The starting design was a 78-residue helical minibinder, modelled against a bacterial DUF3828 domain-containing protein.

Target sequence: MQTPESVVKDLYKHHDQDQSPFFQTRSRASVDTYFVRKLADLIWKDVVSHQDEVGAIGADPLYNAQDTDIKNRSFGKAAIQNGLATVTVSFENFGEKQKVQFLLRQEKERWKIENIKYADGSSLMGWLTAN

Starting binder sequence: SLIAEIEEIIAEIEGSSDKAVQRLVGYLQRLANLLKAGERDRAFRREVNRGQFYSTKGLTEEQKKKVREIQRKLRKLQ

The two are predicted to dock like this:
């Protein structure tokens, strides 16, 4: 049975192997695996518009950083309210504590990411819609 | 050579006061150092793969083209 936490954990597992939808080997199918349609469309539009160059995602979206030295990464329990699941990922980057918040909804009975929110008030959706 | 291309663009942009440009300089220097050391293994591949997370927003269009060409050549070395 798929849980909101399991989707986020799986994304990080692949991402840490350079095999998440945010790397150059990505496909539309891999984007659709993790993200709701609206966010998947925005990610894919950015990918196809910026071949061989940096697009709107100018930092690692799972760590909100360019350079990483990650330690003590943990995944919080999902908090589910009115069909919205929130999963907080905590870690240290270069010794500084960081949190990244994932918002998920079900699409066709599968949990998928609707947005990724960062402590500085920015978000993945915000990055993709600001340009 | 690719090392020379990387060092040329670093020299063009390293004086910038833009923090994103300084992060890009650091990244490019790490790549040049890996190439000089003959590194072509997992560490090199991971650095190349992370290039897409370094904004070129503070560069001129000509400088952006140079960075894109460098990144394209780096991907071919994997």
């Amino acid at each position: 049975m798929q849980t909101p936490e399991s989707v986020v954990k799986d994304l990080y597992k692949h991402h840490d192997q350079d095999q998440s939808p945010f790397f150059q080997t990505r496909s539309r199918a891999s984007v659709d695996t993790y993200f709701v349609r609206k966010l998947a469309d925005l990610i894919w539009k950015d990918v196809v518009s910026h071949q061989d160059e940096v697009g709107a995602i100018g930092a690692d979206p799972l760590y909100n950083a360019q350079d990483t030295d990650i330690k003590n990464r943990s995944f919080g329990k999902a908090a589910i309210q009115n069909g919205l699941a929130t999963v907080t990922v905590s870690f240290e980057n270069f010794g500084e504590k960081q949190k990244v918040q994932f918002l998920l909804r079900q699409e066709k009975e599968r949990w998928k990411i609707e947005n990724i929110k960062y402590a500085d008030g920015s978000s993945l959706m915000g990055w993709l819609t600001a340009n | 050579s690719l090392i020379a291309e990387i060092e040329e663009i670093i020299a063009e942009i390293e004086g910038s006061s833009d923090k994103a440009v300084q992060r890009l300089v650091g990244y490019l220097q790490r790549l040049a150092n890996l190439l000089k050391a003959g590194e072509r293994d997992r560490a090199f591949r991971r650095e190349v793969n992370r290039g897409q997370f370094y904004s070129t927003k503070g560069l001129t269009e000509e400088q952006k083209k140079k960075v894109r060409e460098i990144q394209r050549k780096l991907r071919k070395l994997q």

The binder sat on a largely acidic, loop-rich surface. From its second helix, R23 rested on the target's Q66 and R30 paired with D67. Its third helix placed R46 and N49 by the target's D18, and R50 by D60. The following loop laid F53 against the target's F22, F23, A59, D60 and P61, and Y54 against Q66 and D67. From the fourth helix, R68 and R75 formed salt bridges with the target's E53 and D52, respectively.

All structures and binding changes here were computed by a predictive model, not measured. Each design was built on, and compared with, the best design so far. Substitutions always refer to the binder.

## Design 1: R30K

R30 formed a salt bridge with the target's D67. When R30K was modelled, the complex was about as stable as before. Lysine kept the bridge, suggesting that either positive side chain can serve here. The binder's E47 also moved near D67, and its Y54 stopped packing on that residue. The starting design stayed.

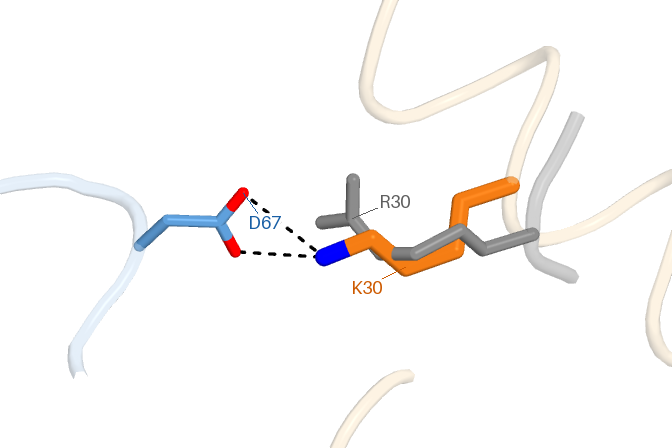
R30K beside the target's D67, with the old side chain in gray, the new one in orange and target residues in blue. In every panel, a dashed line is a polar contact in that particular model; the text counts only contacts that most of the models share.

## Design 2: F53M and R68M

F53 lay on the target patch around F22, F23 and P61, while R68 paired with the target's E53. Methionine at both positions was predicted to hurt binding badly, and the model could not place the binder reliably. Losing an aromatic ring, a salt bridge or both could explain it.

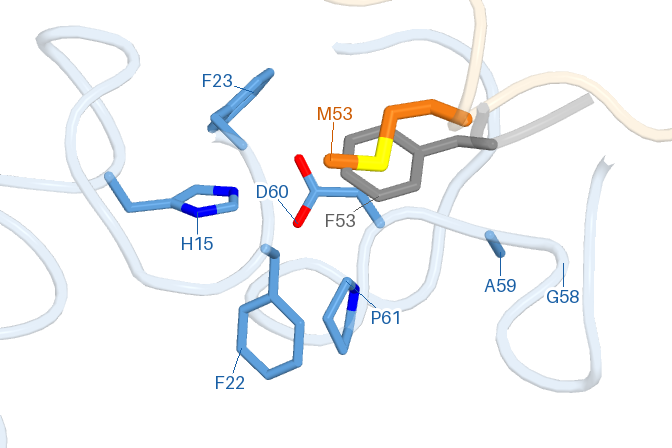
F53M with the target's H15, F22, F23 and G58 to P61.

## Design 3: R75E

R75 touched the target's Q24 and bridged to D52. Under R75E, interaction with the target was expected to be disfavoured. Glutamate made no lasting contact, plausibly because it offered an acid to another acid. The binder's F53 gained a backbone hydrogen bond to the target's Q66, while Y54 lost its packing on D67.

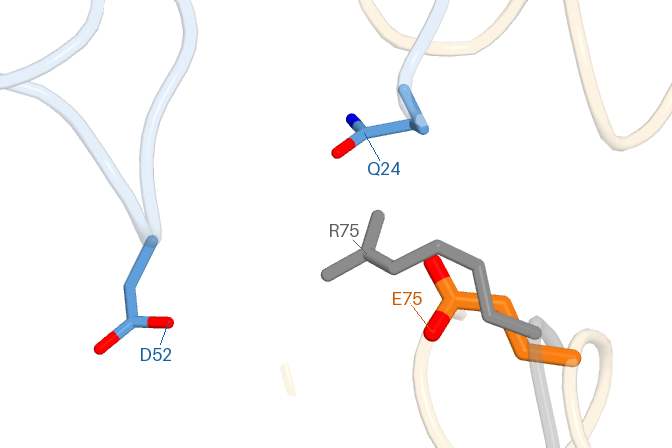
R75E near the target's Q24 and D52.

## Design 4: R23K and R46W

R23 leaned on the target's Q66, and R46 both paired with D18 and hydrogen-bonded to the backbone of D16. Modelled with R23K and R46W, the complex was strongly destabilized, leaving no trustworthy pose. A bulky, neutral tryptophan may suit that polar spot poorly, though the lysine could share the blame.

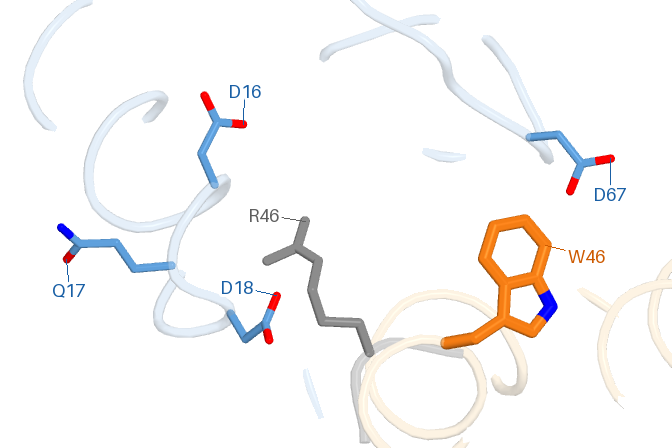
R46W with the target's D16, Q17, D18 and D67.

## Design 5: R72D

R72, on the fourth helix, had no consistent contact with the target. R72D seemed to hurt predicted binding. Aspartate made no steady contact either. Elsewhere, the binder's E47 approached the like-charged D67 of the target and Y54 lost its packing there, but design 1 had tolerated both shifts. Longer-range repulsion from the acidic surface is a possible cause.

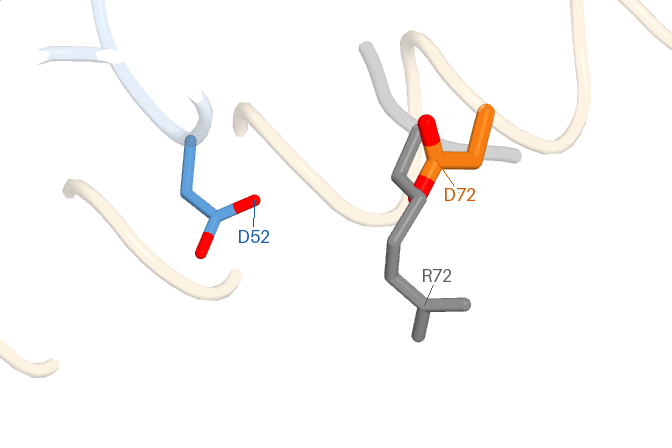
R72D and the target's D52.

## Design 6: R72E

The same non-contacting arginine became glutamate, a longer acid. Under this variant, the computed interaction was disfavoured. No contacts changed, so they cannot explain the result. With both acids faring worse, charge seems the likely common factor.

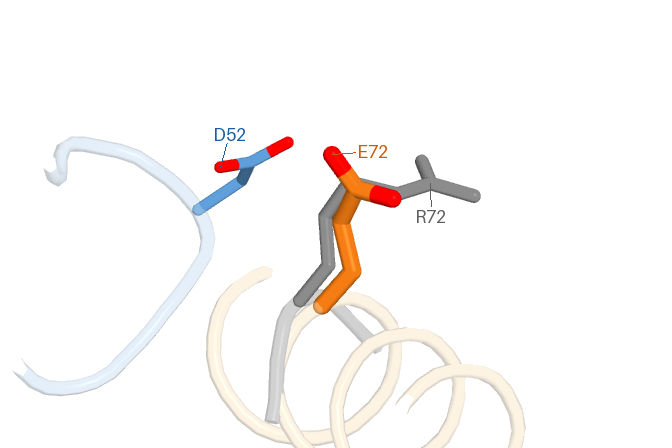
R72E and the target's D52.

## Design 7: F53R

F53R exchanged the ring lying on the target's F22, F23 and P61 for a long, positive side chain. When it was modelled, the complex was severely destabilized and its arrangement became uncertain. Although the target's D60 is close, this patch probably favours a nonpolar face over a charge.

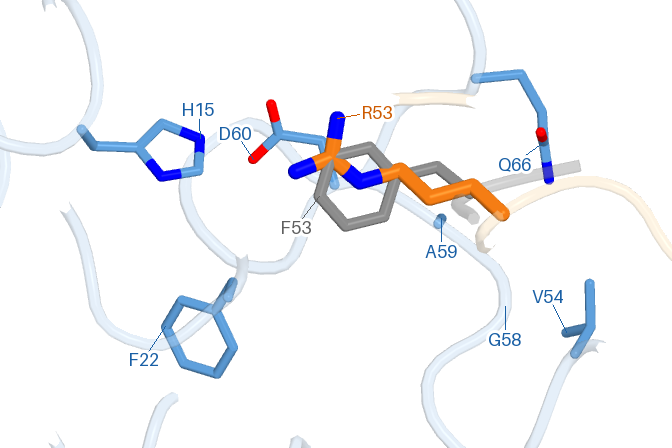
F53R among the target's H15, F22, V54, G58, A59, D60 and Q66.

## Design 8: F53S

Here the same ring gave way to a small, polar serine. Predicted binding suffered heavily, and no dependable pose emerged. Serine presumably covers too little of the patch that phenylalanine filled.

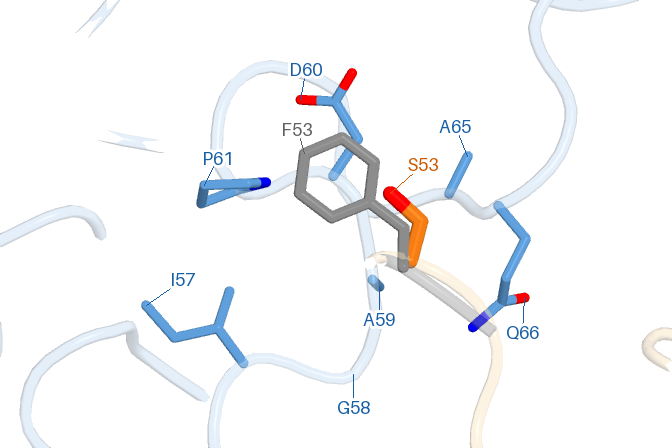
F53S, laid onto the earlier design's pose, with the target's I57 to P61, A65 and Q66.

## Design 9: R45Q and R68Y

R45 only grazed the target's D18, while R68 packed against D52 and E53 and formed a salt bridge with the latter. With R45Q and R68Y, interaction with the target was predicted to be favoured. Q45 still just brushed D18, Y68 rested on E53, and the binder's F53 now also reached the target's H15. The salt bridge was apparently dispensable, and the binder may have settled into a better fit, though neither substitution can be credited alone. This became the best design so far, and both were carried forward.

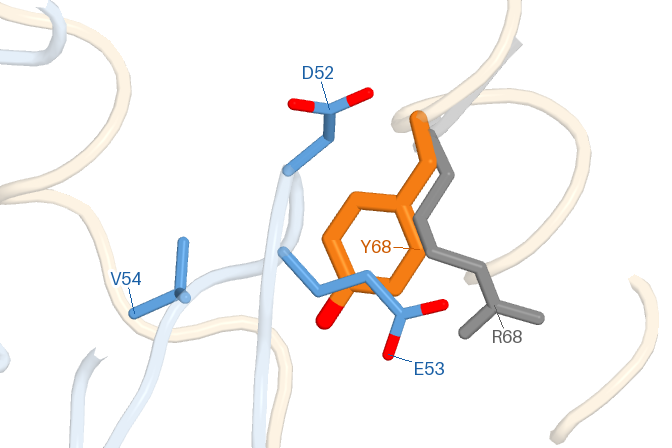
R68Y beside the target's D52, E53 and V54.

## Design 10: R46M and Y54G

R46 hydrogen-bonded to the backbone of the target's D16, while Y54 packed on Q66 and D67 and hydrogen-bonded to D67. Modelling R46M with Y54G greatly destabilized the complex, and the binder had no clear placement. Neither new side chain can supply those hydrogen bonds, and glycine may also loosen the loop carrying F53.

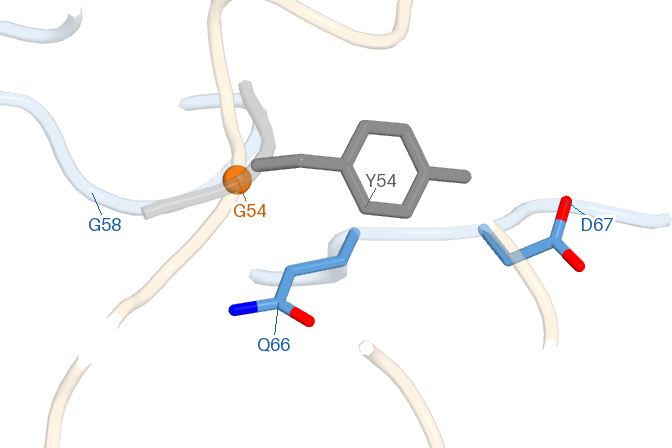
Y54G with the target's G58, Q66 and D67.

## Design 11: R50S

R50 packed and paired with the target's D60 and hydrogen-bonded to the backbone of Q66. R50S looked very damaging to predicted binding, with no reliable complex. Serine is short and uncharged, so it probably cannot link these two points as arginine did.

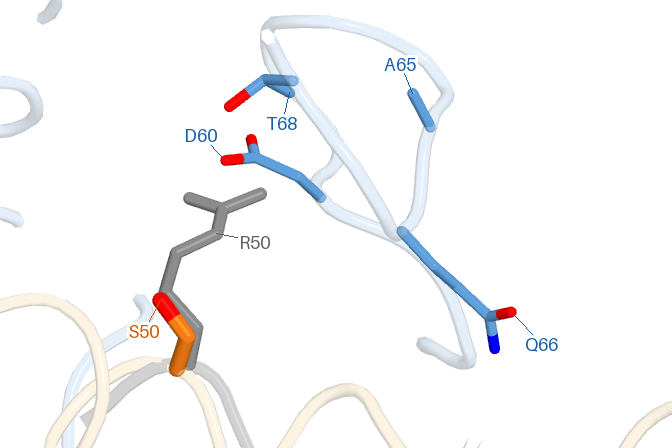
R50S near the target's D60, A65, Q66 and T68.

## Design 12: R30S and R75K

R30 and R75 formed salt bridges with the target's D67 and D52, respectively. Under R30S and R75K, the modelled interaction was disfavoured. S30 lost steady contact and K75 only skimmed D52. The binder also lost R46's hydrogen bond to D16 and Y54's packing on D67. Giving up both bridges is a plausible cause, but their shares are unknown.

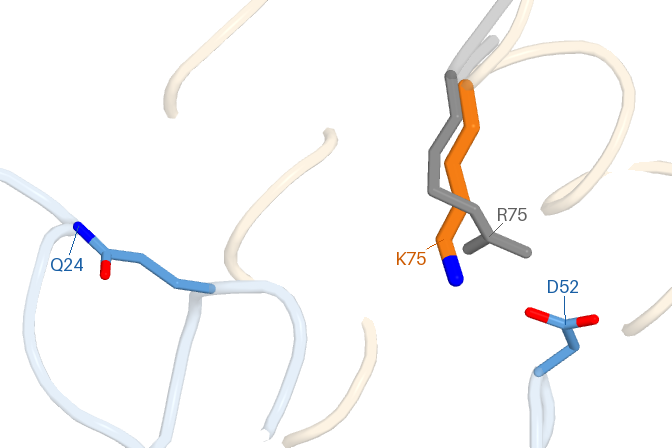
R75K near the target's Q24 and D52.

## Design 13: F53W and R75N

F53 covered its patch, now including the target's H15, and R75 paired with D52. When F53W and R75N were modelled together, the complex was sharply destabilized and could not be positioned with confidence. Tryptophan may be too large for the space, and asparagine cannot form a salt bridge. Either could be responsible.

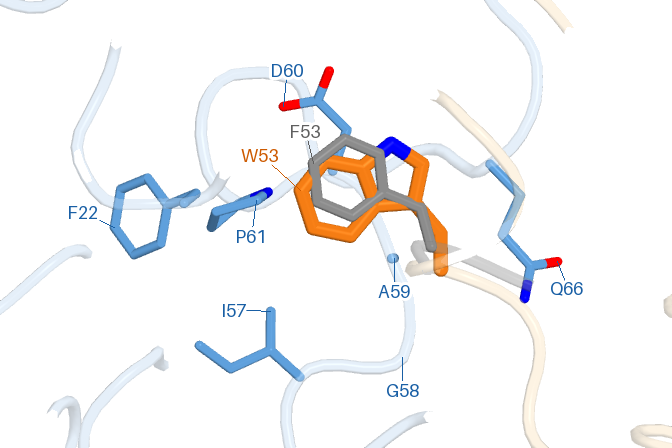
F53W among the target's F22, I57 to P61 and Q66.

## Design 14: R46F and R50T

R46 held the backbone of the target's D16, and R50 linked D60 with Q66. Phenylalanine and threonine in their places were predicted to weaken binding greatly, yielding no credible pose. This fits the serine result at position 50, but says little about position 46 alone.

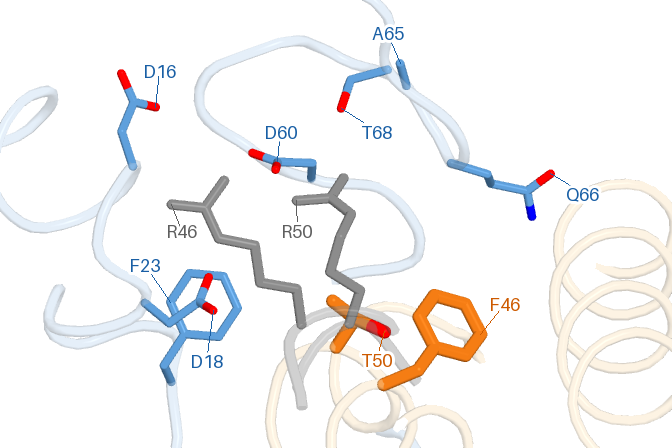
R46F and R50T with the target's D16, D18, F23, D60, A65, Q66 and T68.

## Design 15: R23Y and R30L

R23 rested on the target's Q66, and R30 paired with D67. With R23Y and R30L, the expected interaction was essentially unaffected. Y23 packed on Q66, L30 made no steady contact, and the binder's Y54 stopped packing on D67. The substitutions might each have been neutral or might have cancelled out. Design 9 remained the best design so far.

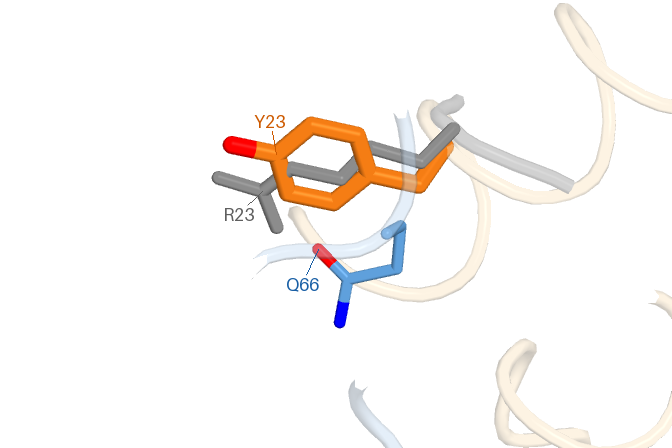
R23Y beside the target's Q66.

## Design 16: R23Y

This time R23, which lay against the target's Q66, became tyrosine while R30 stayed. When R23Y was modelled, the complex was strongly stabilized. Y23 packed on both Q66 and D67, and the binder's S55 gained a backbone-to-backbone hydrogen bond with the target's G58. R46's hydrogen bond to D16 and Y54's packing on D67 were lost.

The broad ring probably fits this loop better than a flexible arginine did. Comparison with design 15 also suggests that R30L had cancelled the gain, perhaps by removing the salt bridge to D67. R23Y was kept.

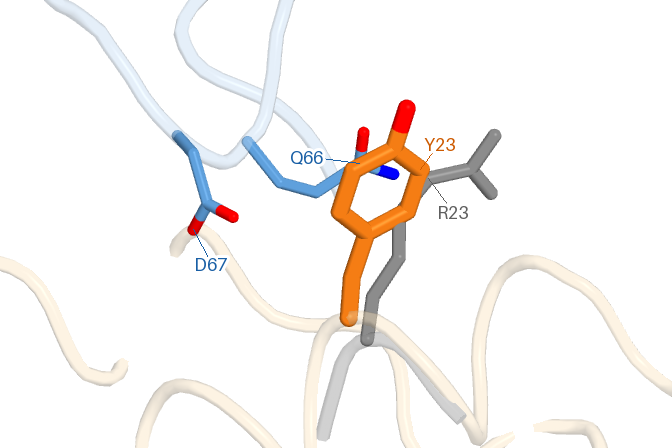
R23Y beside the target's Q66 and D67.

## What this target wants

Design 16 was the best overall, carrying R23Y, R45Q and R68Y. Its interface was modelled with confidence, and its predicted binding was far better than the starting design's.

Final binder sequence: SLIAEIEEIIAEIEGSSDKAVQYLVGYLQRLANLLKAGERDRAFQREVNRGQFYSTKGLTEEQKKKVYEIQRKLRKLQ

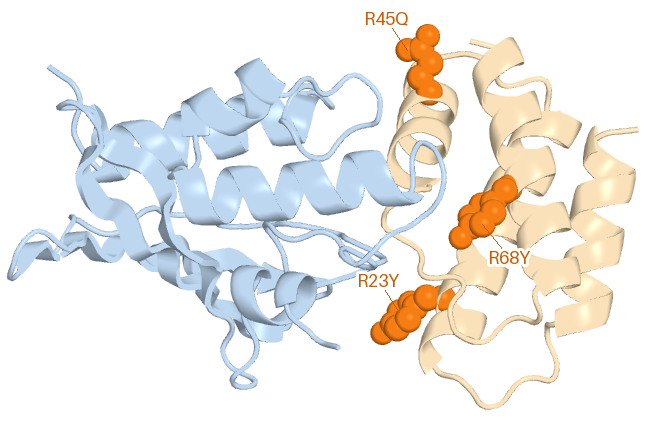
The final complex, with the target in pale blue, the binder in pale orange and side chains that differ from the start as orange spheres.

The predictions favour an aromatic core surrounded by positive side chains. At its centre is phenylalanine at binder position 53, lying on the target's H15, F22, F23 and A59 to P61. Arginine at 50 ties the target's D60 to the Q66 backbone. Tyrosine at 23, against Q66 and D67, gave the clearest single gain.

Around these, the predictions favour a positive residue at binder position 30 for the target's D67 and arginine at 75 for D52. R46, facing D18, and Y54, hydrogen-bonded to Q66 and D67, look worth keeping, although each was changed only alongside another residue. Tyrosine at 68 with glutamine at 45 helped as a pair, so not every salt bridge appears necessary.

The predictions argue against acids at binder positions 72 and 75, short side chains at 50, and small polar or charged replacements for F53.